# Redesigning a nanobody against a HicA family toxin

The target is a type II toxin-antitoxin system HicA family toxin from unclassified Candidatus Micrarchaeota, possibly one domain of it.

Target sequence: MGDKLPQISGRELIRVLGKIGIVPVAQRGSHVKLRGYYKEQLRYTTIPVHSNEDLPCGVIKAVLGDLGISRDEFFKLLE

Starting nanobody, numbered sequentially along the chain: QVQLQESGGGLVQPGGSLRLSCAASGSDISNLIMGWYRQAPGKQREQVATITTDGDLFYADSVKGRFTISRDNAKNTVYLQMNSLKPEDTAVYYCNANWDDSDGGIEESWGQGTQVTVSS

This is the structural model for those sequences.
Amino acid sequence: MGDKLPQISGRELIRVLGKIGIVPVAQRGSHVKLRGYYKEQLRYTTIPVHSNEDLPCGVIKAVLGDLGISRDEFFKLLE
Amino acid sequence: QVQLQESGGGLVQPGGSLRLSCAASGSDISNLIMGWYRQAPGKQREQVATITTDGDLFYADSVKGRFTISRDNAKNTVYLQMNSLKPEDTAVYYCNANWDDSDGGIEESWGQGTQVTVSS
Repeated sequence: MGDKLPQISGRELIRVLGKIGIVPVAQRGSHVKLRGYYKEQLRYTTIPVHSNEDLPCGVIKAVLGDLGISRDEFFKLLE
Repeated sequence: QVQLQESGGGLVQPGGSLRLSCAASGSDISNLIMGWYRQAPGKQREQVATITTDGDLFYADSVKGRFTISRDNAKNTVYLQMNSLKPEDTAVYYCNANWDDSDGGIEESWGQGTQVTVSS
């Protein structure tokens, strides 16, 4: 069984991604675009920020997919 | 075109404070993602602080509780208040602006940098 992704907000996810240099670079409405290098490739993703509401699991999965971050790597960033 | 000019760097003793300013021209900073980055000799440039267009703030873990990013839209200026400075904060500090263009691409502008040196 794979572990569930944690329940976290858009702000928390943005903060966590900042640890590896993936940072906000644009915003349209509630959607913040992020950019940074990860594993020597330039990566982009978009994260909705709605106050402190938790992100849907599908959004978190899409963000990790955009960035090439594995589930194990993600859990390590959360520590 | 967005042009950025940093100021306020200098030499300071450990535990001291400095306030950096970044004056912007060519666009209103209220429409830009503004940030401070730093680069120490031999190291990669790293994020220090970012303020989004909605005013959300993000900080590097190494500076949380010590540094504060803020902006004054009327003066078109972004600030970095740096308190409790440590020798490891020694770096060139750069102001950065980013925004979405009409094509969906990301535009960016960087200042020339201001040196901060924390030494006894």

All structures and outcomes below are computational predictions, not laboratory measurements.

## Trial 1

Substituting I to N at position 33 in CDR1 and E to D at position 108 in CDR3 is predicted to weaken binding greatly. In the starting template, I33 rests against target P24, V25 and A26, and E108 pairs with target R35. The variant cannot be placed reliably, perhaps because polar asparagine suits that nonpolar patch poorly.

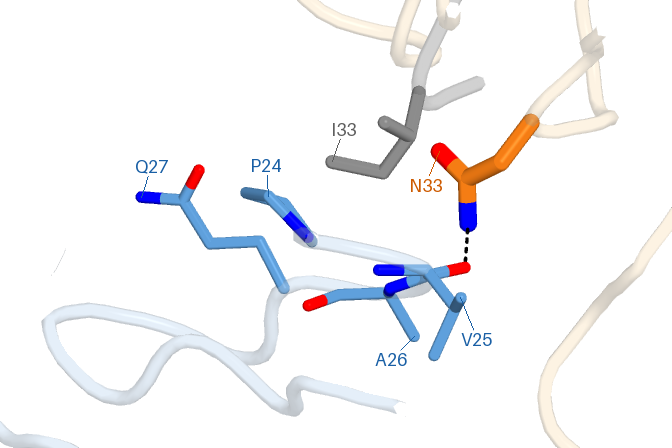
I to N at position 33 near target P24, V25 and A26, with the old side chain gray, the new one orange and target residues blue. Here and below, any dashes link polar atoms that lie close in one sampled model; the text follows the consensus of the predictions, so the two can differ.

## Trial 2

With T to L at position 52 and D to S at position 54, both in CDR2, the modelled interface improves. Leucine trades a hydrogen bond to target Q27 for packing against P24, Q27 and V32, plausibly a better use of this largely nonpolar surface. Serine keeps hydrogen bonding to Q27 and adds a bond through its backbone. Elsewhere, binder D61 gains a salt bridge to target K19, while binder T50 leaves P24. This variant becomes the template.

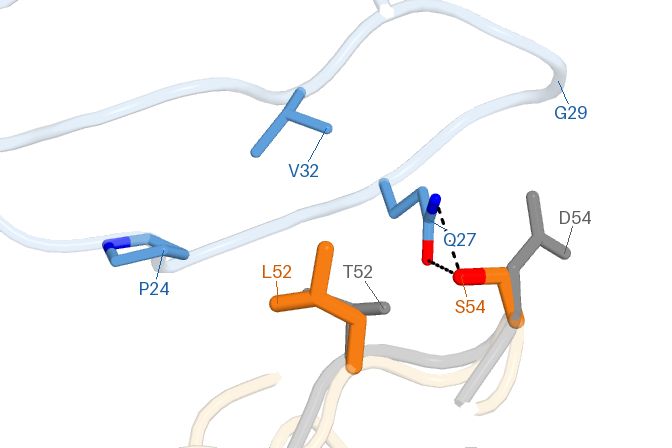
T to L at position 52 and D to S at position 54, near target P24, Q27 and V32.

## Trial 3

The combination of S to L at position 54 and D to E at position 56 is far inferior by the score. Leucine retains only the backbone hydrogen bond to target Q27. Glutamate touches target R11 but loses aspartate's salt bridge, suggesting that side-chain length matters here as well as charge.

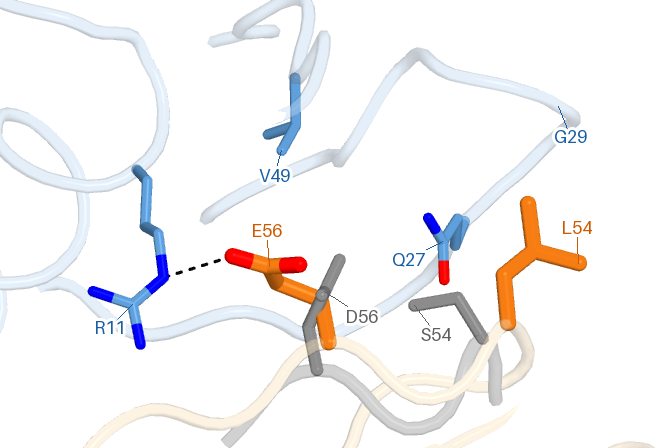
S to L at position 54 and D to E at position 56, near target Q27 and R11.

## Trial 4

The modelled interface deteriorates sharply with L to K at position 52 and N to K at position 98, in CDR3. No dependable pose emerges. The template residues lie against target P24, Q27 and V32, and against V25, respectively, so both lysines probably bring charge to largely nonpolar surfaces.

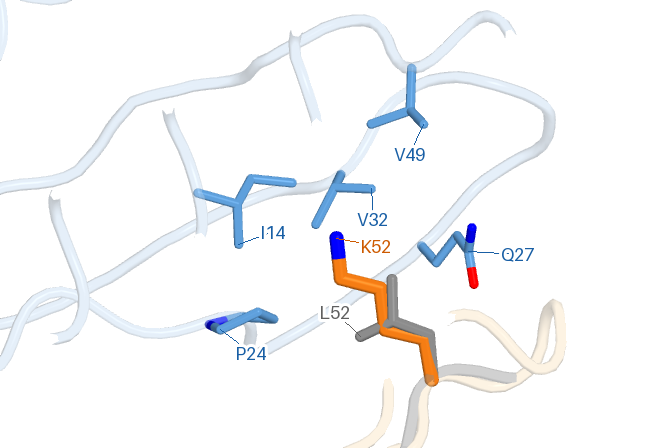
L to K at position 52, overlaid on the template's pose near target P24, Q27 and V32.

## Trial 5

This trial combines T to R at position 53, S to L at 54, F to E at 58 and I to L at 106, and is predicted to weaken binding severely. In the template, T53 and S54 hydrogen-bond to target Q27, F58 lies along the helix bearing R11, I14 and R15, and I106 covers target V25. The variant's placement is too uncertain to show which loss matters.

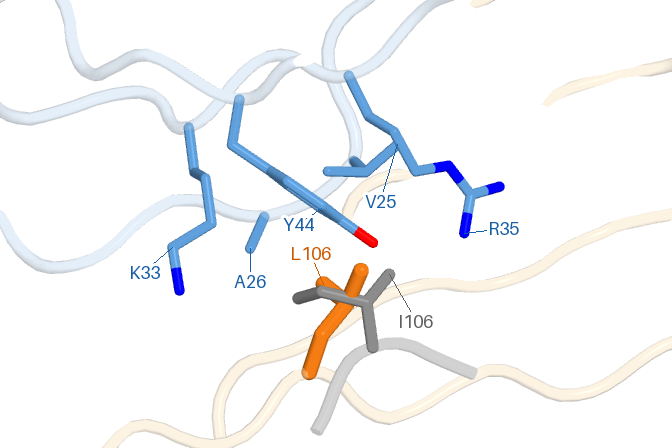
I to L at position 106, near target V25, K33 and R35.

## Trial 6

Substituting L to K at position 52, D to P at 56, F to W at 58 and E to D at 108 gives a design far inferior by the score. Its pose is unresolved. Lysine again displaces the nonpolar leucine, and proline cannot supply a salt bridge to target R11; either could contribute.

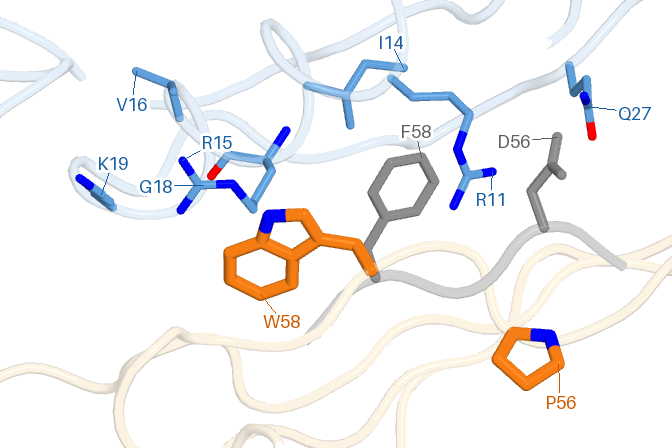
D to P at position 56 and F to W at position 58, overlaid on the template's pose near target R11, I14 and R15.

## Trial 7

Together, L to W at position 52 and D to G at position 100 are predicted to weaken binding greatly. No reliable complex is obtained. Tryptophan may be too bulky for leucine's place beside target P24 and V32, while glycine removes the carboxylate that pairs with target R28.

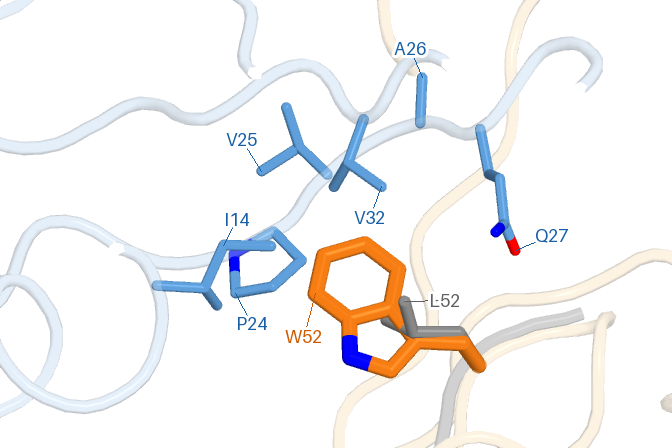
L to W at position 52, overlaid on the template's pose near target P24, Q27 and V32.

## Trial 8

The pair D to E at position 100 and E to D at position 108 is predicted to strengthen binding. Where D100 bridges only to target R28, the longer E100 reaches both R28 and K33 and touches A26, a likely source of the gain. D108 preserves the salt bridge to target R35, so it probably does not explain trials 1 and 6. Both substitutions enter the template.

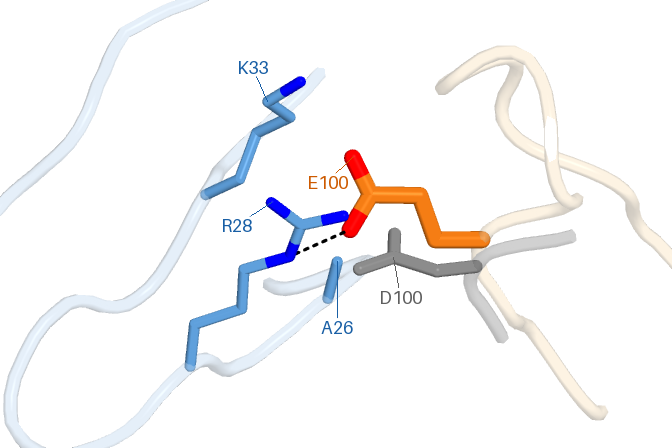
D to E at position 100, near target A26, R28 and K33.

## Trial 9

With I to V at position 33, T to I at 53, L to T at 57 and E to D at 100, the modelled interface deteriorates. V33 loses target P24, and I53 gives up a side-chain hydrogen bond to Q27, although T57 gains a backbone bond to target R11. D100 no longer reaches target K33, which fits the reading of trial 8 without isolating the cause.

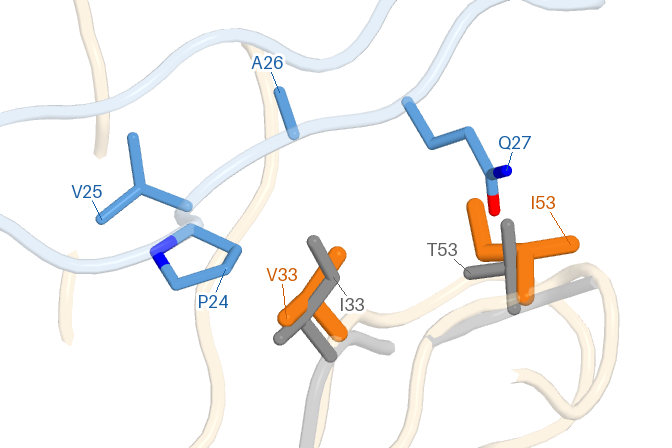
I to V at position 33 and T to I at position 53, near target P24, V25, A26 and Q27.

## Trial 10

A variant with L to E at position 52 and F to R at position 58 is far inferior by the score. It has no trustworthy pose. Both substitutions replace hydrophobic contacts with charge, and arginine would sit near the target's own R11 and R15, where repulsion is plausible.

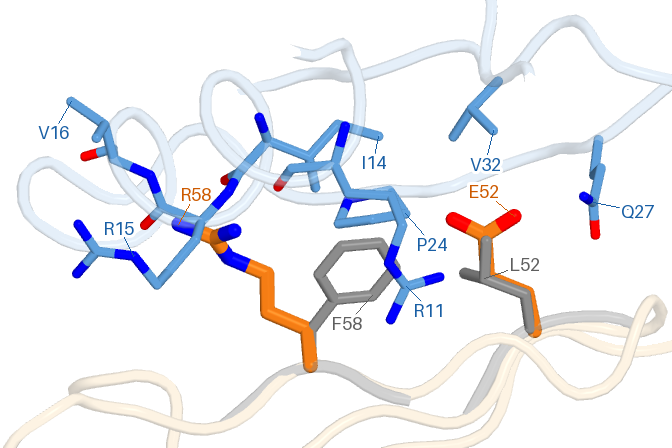
L to E at position 52 and F to R at position 58, overlaid on the template's pose near target R11, I14, P24 and V32.

## Trial 11

Substituting I to V at position 33, T to P at 53, N to S at 98 and S to E at 102 is predicted to strengthen binding. S98 adds a hydrogen bond to the backbone of target V25, and binder W99 now bonds to V25 backbone to backbone. The smaller serine may let CDR3 settle against this strand.

V33 keeps all of isoleucine's contacts this time, and binder T50 touches target P24. P53 rests on target Q27 without threonine's hydrogen bonds, so those appear dispensable. Position 102 has no lasting contact before or after. All four substitutions enter the template.

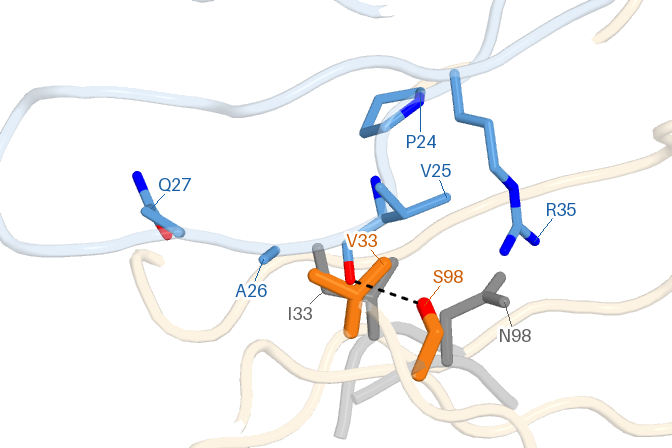
I to V at position 33 and N to S at position 98, near target P24, V25 and A26.

## Trial 12

The modelled interface deteriorates greatly with D to Y at position 56 and F to T at position 58. Tyrosine touches target R11 and V49 but cannot form the salt bridge. Threonine only grazes target I14 and P24, where phenylalanine lay against R11 and I14. Both substitutions thus appear to loosen the hold on the helix.

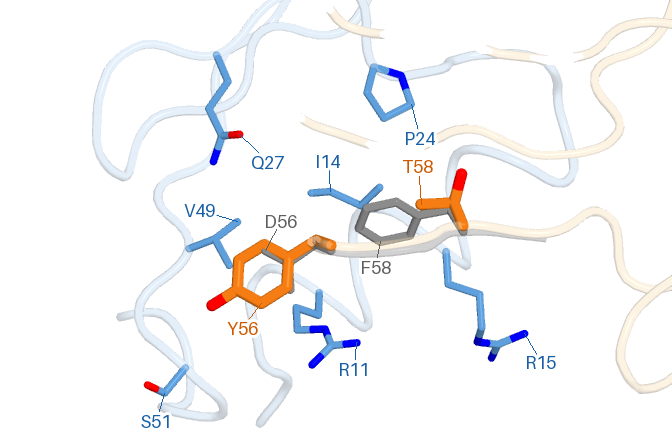
D to Y at position 56 and F to T at position 58, near target R11, I14 and V49.

## Trial 13

Introducing T to K at position 50 and F to K at position 58 is predicted to weaken binding markedly. K50 touches target V23 and hydrogen-bonds to the P24 backbone, but K58 keeps only I14, and binder D61 loses a salt bridge to target R15. Added positive charge probably suits this arginine-bearing face poorly.

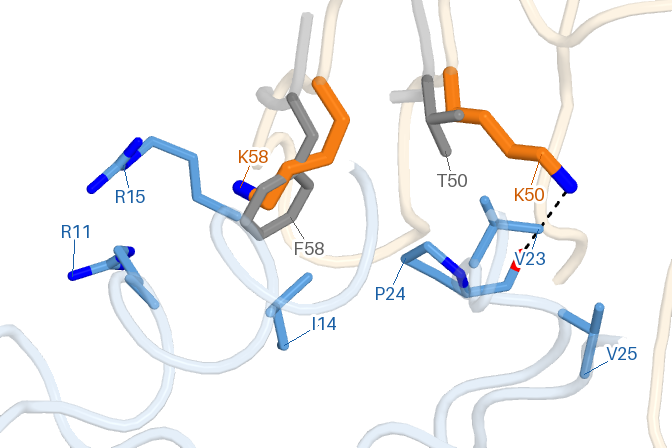
T to K at position 50 and F to K at position 58, near target I14, R15, V23 and P24.

## Trial 14

The design with S to I at position 98 and W to Y at position 99 is inferior by the score. Isoleucine still touches target V25 but has no hydroxyl to bond with its backbone, and Y99 loses tryptophan's main-chain bond. The very interactions gained in trial 11 disappear, which may explain the decline.

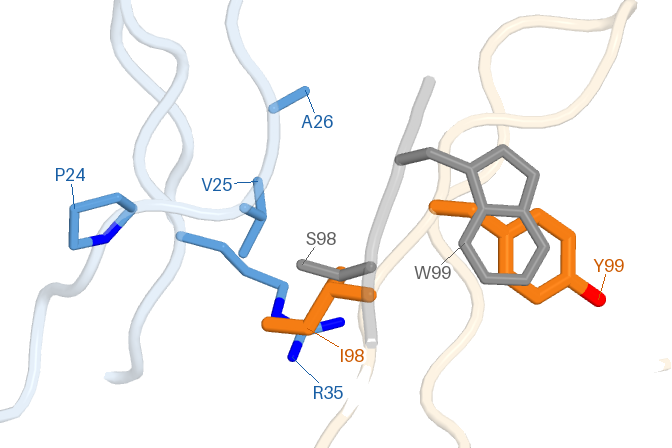
S to I at position 98 and W to Y at position 99, near target V25 and A26.

## Trial 15

With T to V at position 50 and F to H at position 58, the modelled interface deteriorates. V50 still meets target P24, and H58 still meets R11 and I14, so the contacts do not explain the result. Histidine's smaller, more polar ring is one possible cause.

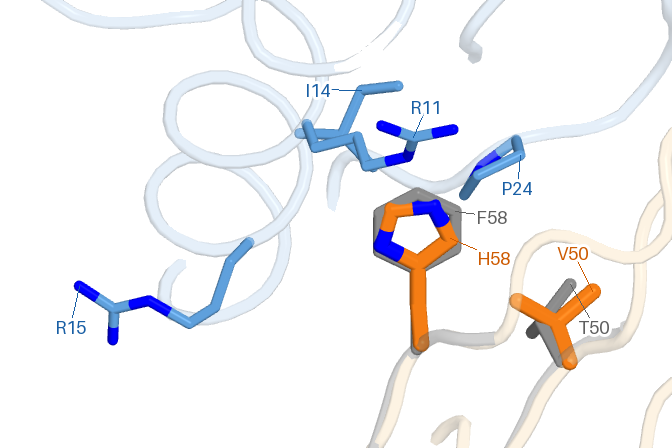
T to V at position 50 and F to H at position 58, near target R11, I14 and P24.

## Trial 16

Substituting S to P at position 98 and I to F at position 106 leaves predicted binding essentially unchanged. Phenylalanine extends isoleucine's contacts with target V25 and K33 to A26, R35 and Y44, adding backbone hydrogen bonds to the last two. However, binder residues 98 and 99 lose their hydrogen bonds to V25, and E100 loses its bridge to K33. Gains and losses seem to cancel, and the template stays.

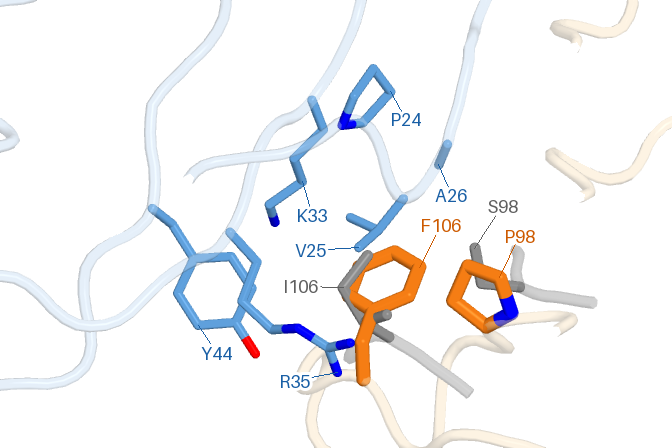
S to P at position 98 and I to F at position 106, near target V25, K33, R35 and Y44.

## Trial 17

The pair F to L at position 58 and E to L at position 100 is far inferior by the score. L58 shifts from target R11 toward R15 and P24 while keeping I14. L100 touches target A26 but forfeits both salt bridges, to R28 and K33, and nonpolar contact apparently cannot compensate.

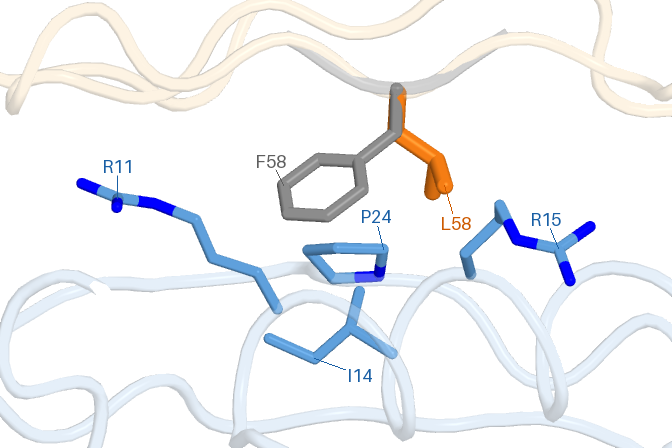
F to L at position 58, near target R11, I14, R15 and P24.

## Trial 18

Combining P to Q at position 53, S to Y at 54, F to W at 58 and G to Y at 104 is predicted to weaken binding greatly. Q53 gains hydrogen bonds to target Q27, but Y54 loses serine's. W58 moves from target R11 toward R15 and G18, bonding to the I14 backbone, and Y104 loses glycine's backbone bond to target K33. These larger residues may fit poorly, though none is tested alone.

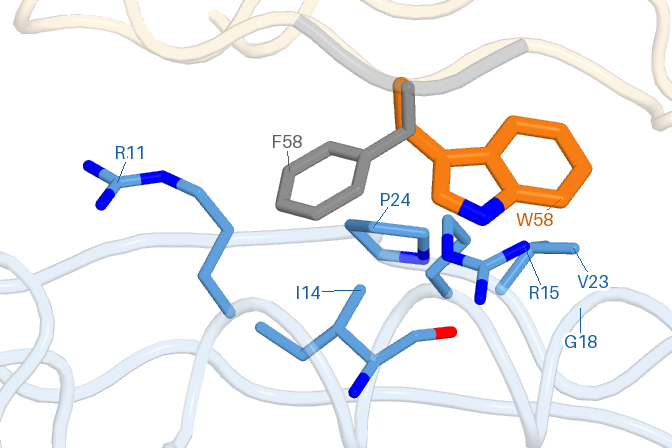
F to W at position 58, near target R11, I14, R15 and G18.

## What the target wants from a binder

The best design comes from trial 11 and is far superior to the start by the score, with a confidently predicted interface.

Final sequence: QVQLQESGGGLVQPGGSLRLSCAASGSDISNLVMGWYRQAPGKQREQVATILPSGDLFYADSVKGRFTISRDNAKNTVYLQMNSLKPEDTAVYYCNASWEDEDGGIEDSWGQGTQVTVSS

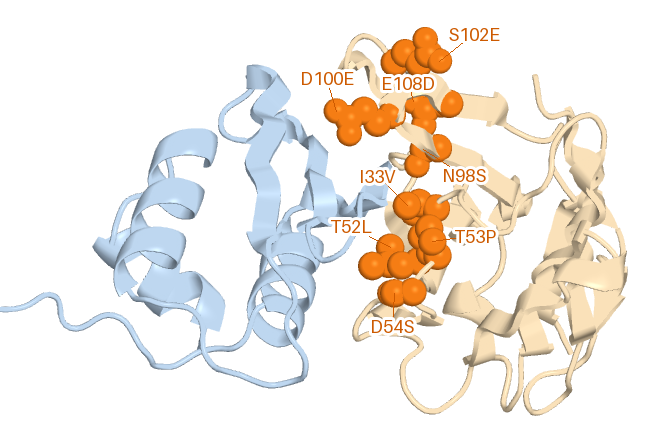
The final complex, with the target pale blue, the binder pale orange and side chains that differ from the start as orange spheres.

Since substitutions always come in groups, individual preferences are inferences. The predictions favor moderately sized nonpolar residues over target P24, V25, A26 and V32: valine or isoleucine at binder position 33 and leucine at 52. They favor phenylalanine at 58 against target R11 and I14, since every variant replacing it fares worse. Small hydroxyl side chains suit positions 54 and 98, where they hydrogen-bond to target Q27 and the V25 backbone, the latter supported by binder W99.

Around this core, the predictions favor acids that reach the target's basic residues: aspartate at 56 for R11, glutamate at 100 for R28 and K33, and either at 108 for R35. They disfavor charged or polar replacements in the hydrophobic core, added lysine or arginine, bulky residues at 52 and 54, and exchanging a salt bridge for packing alone.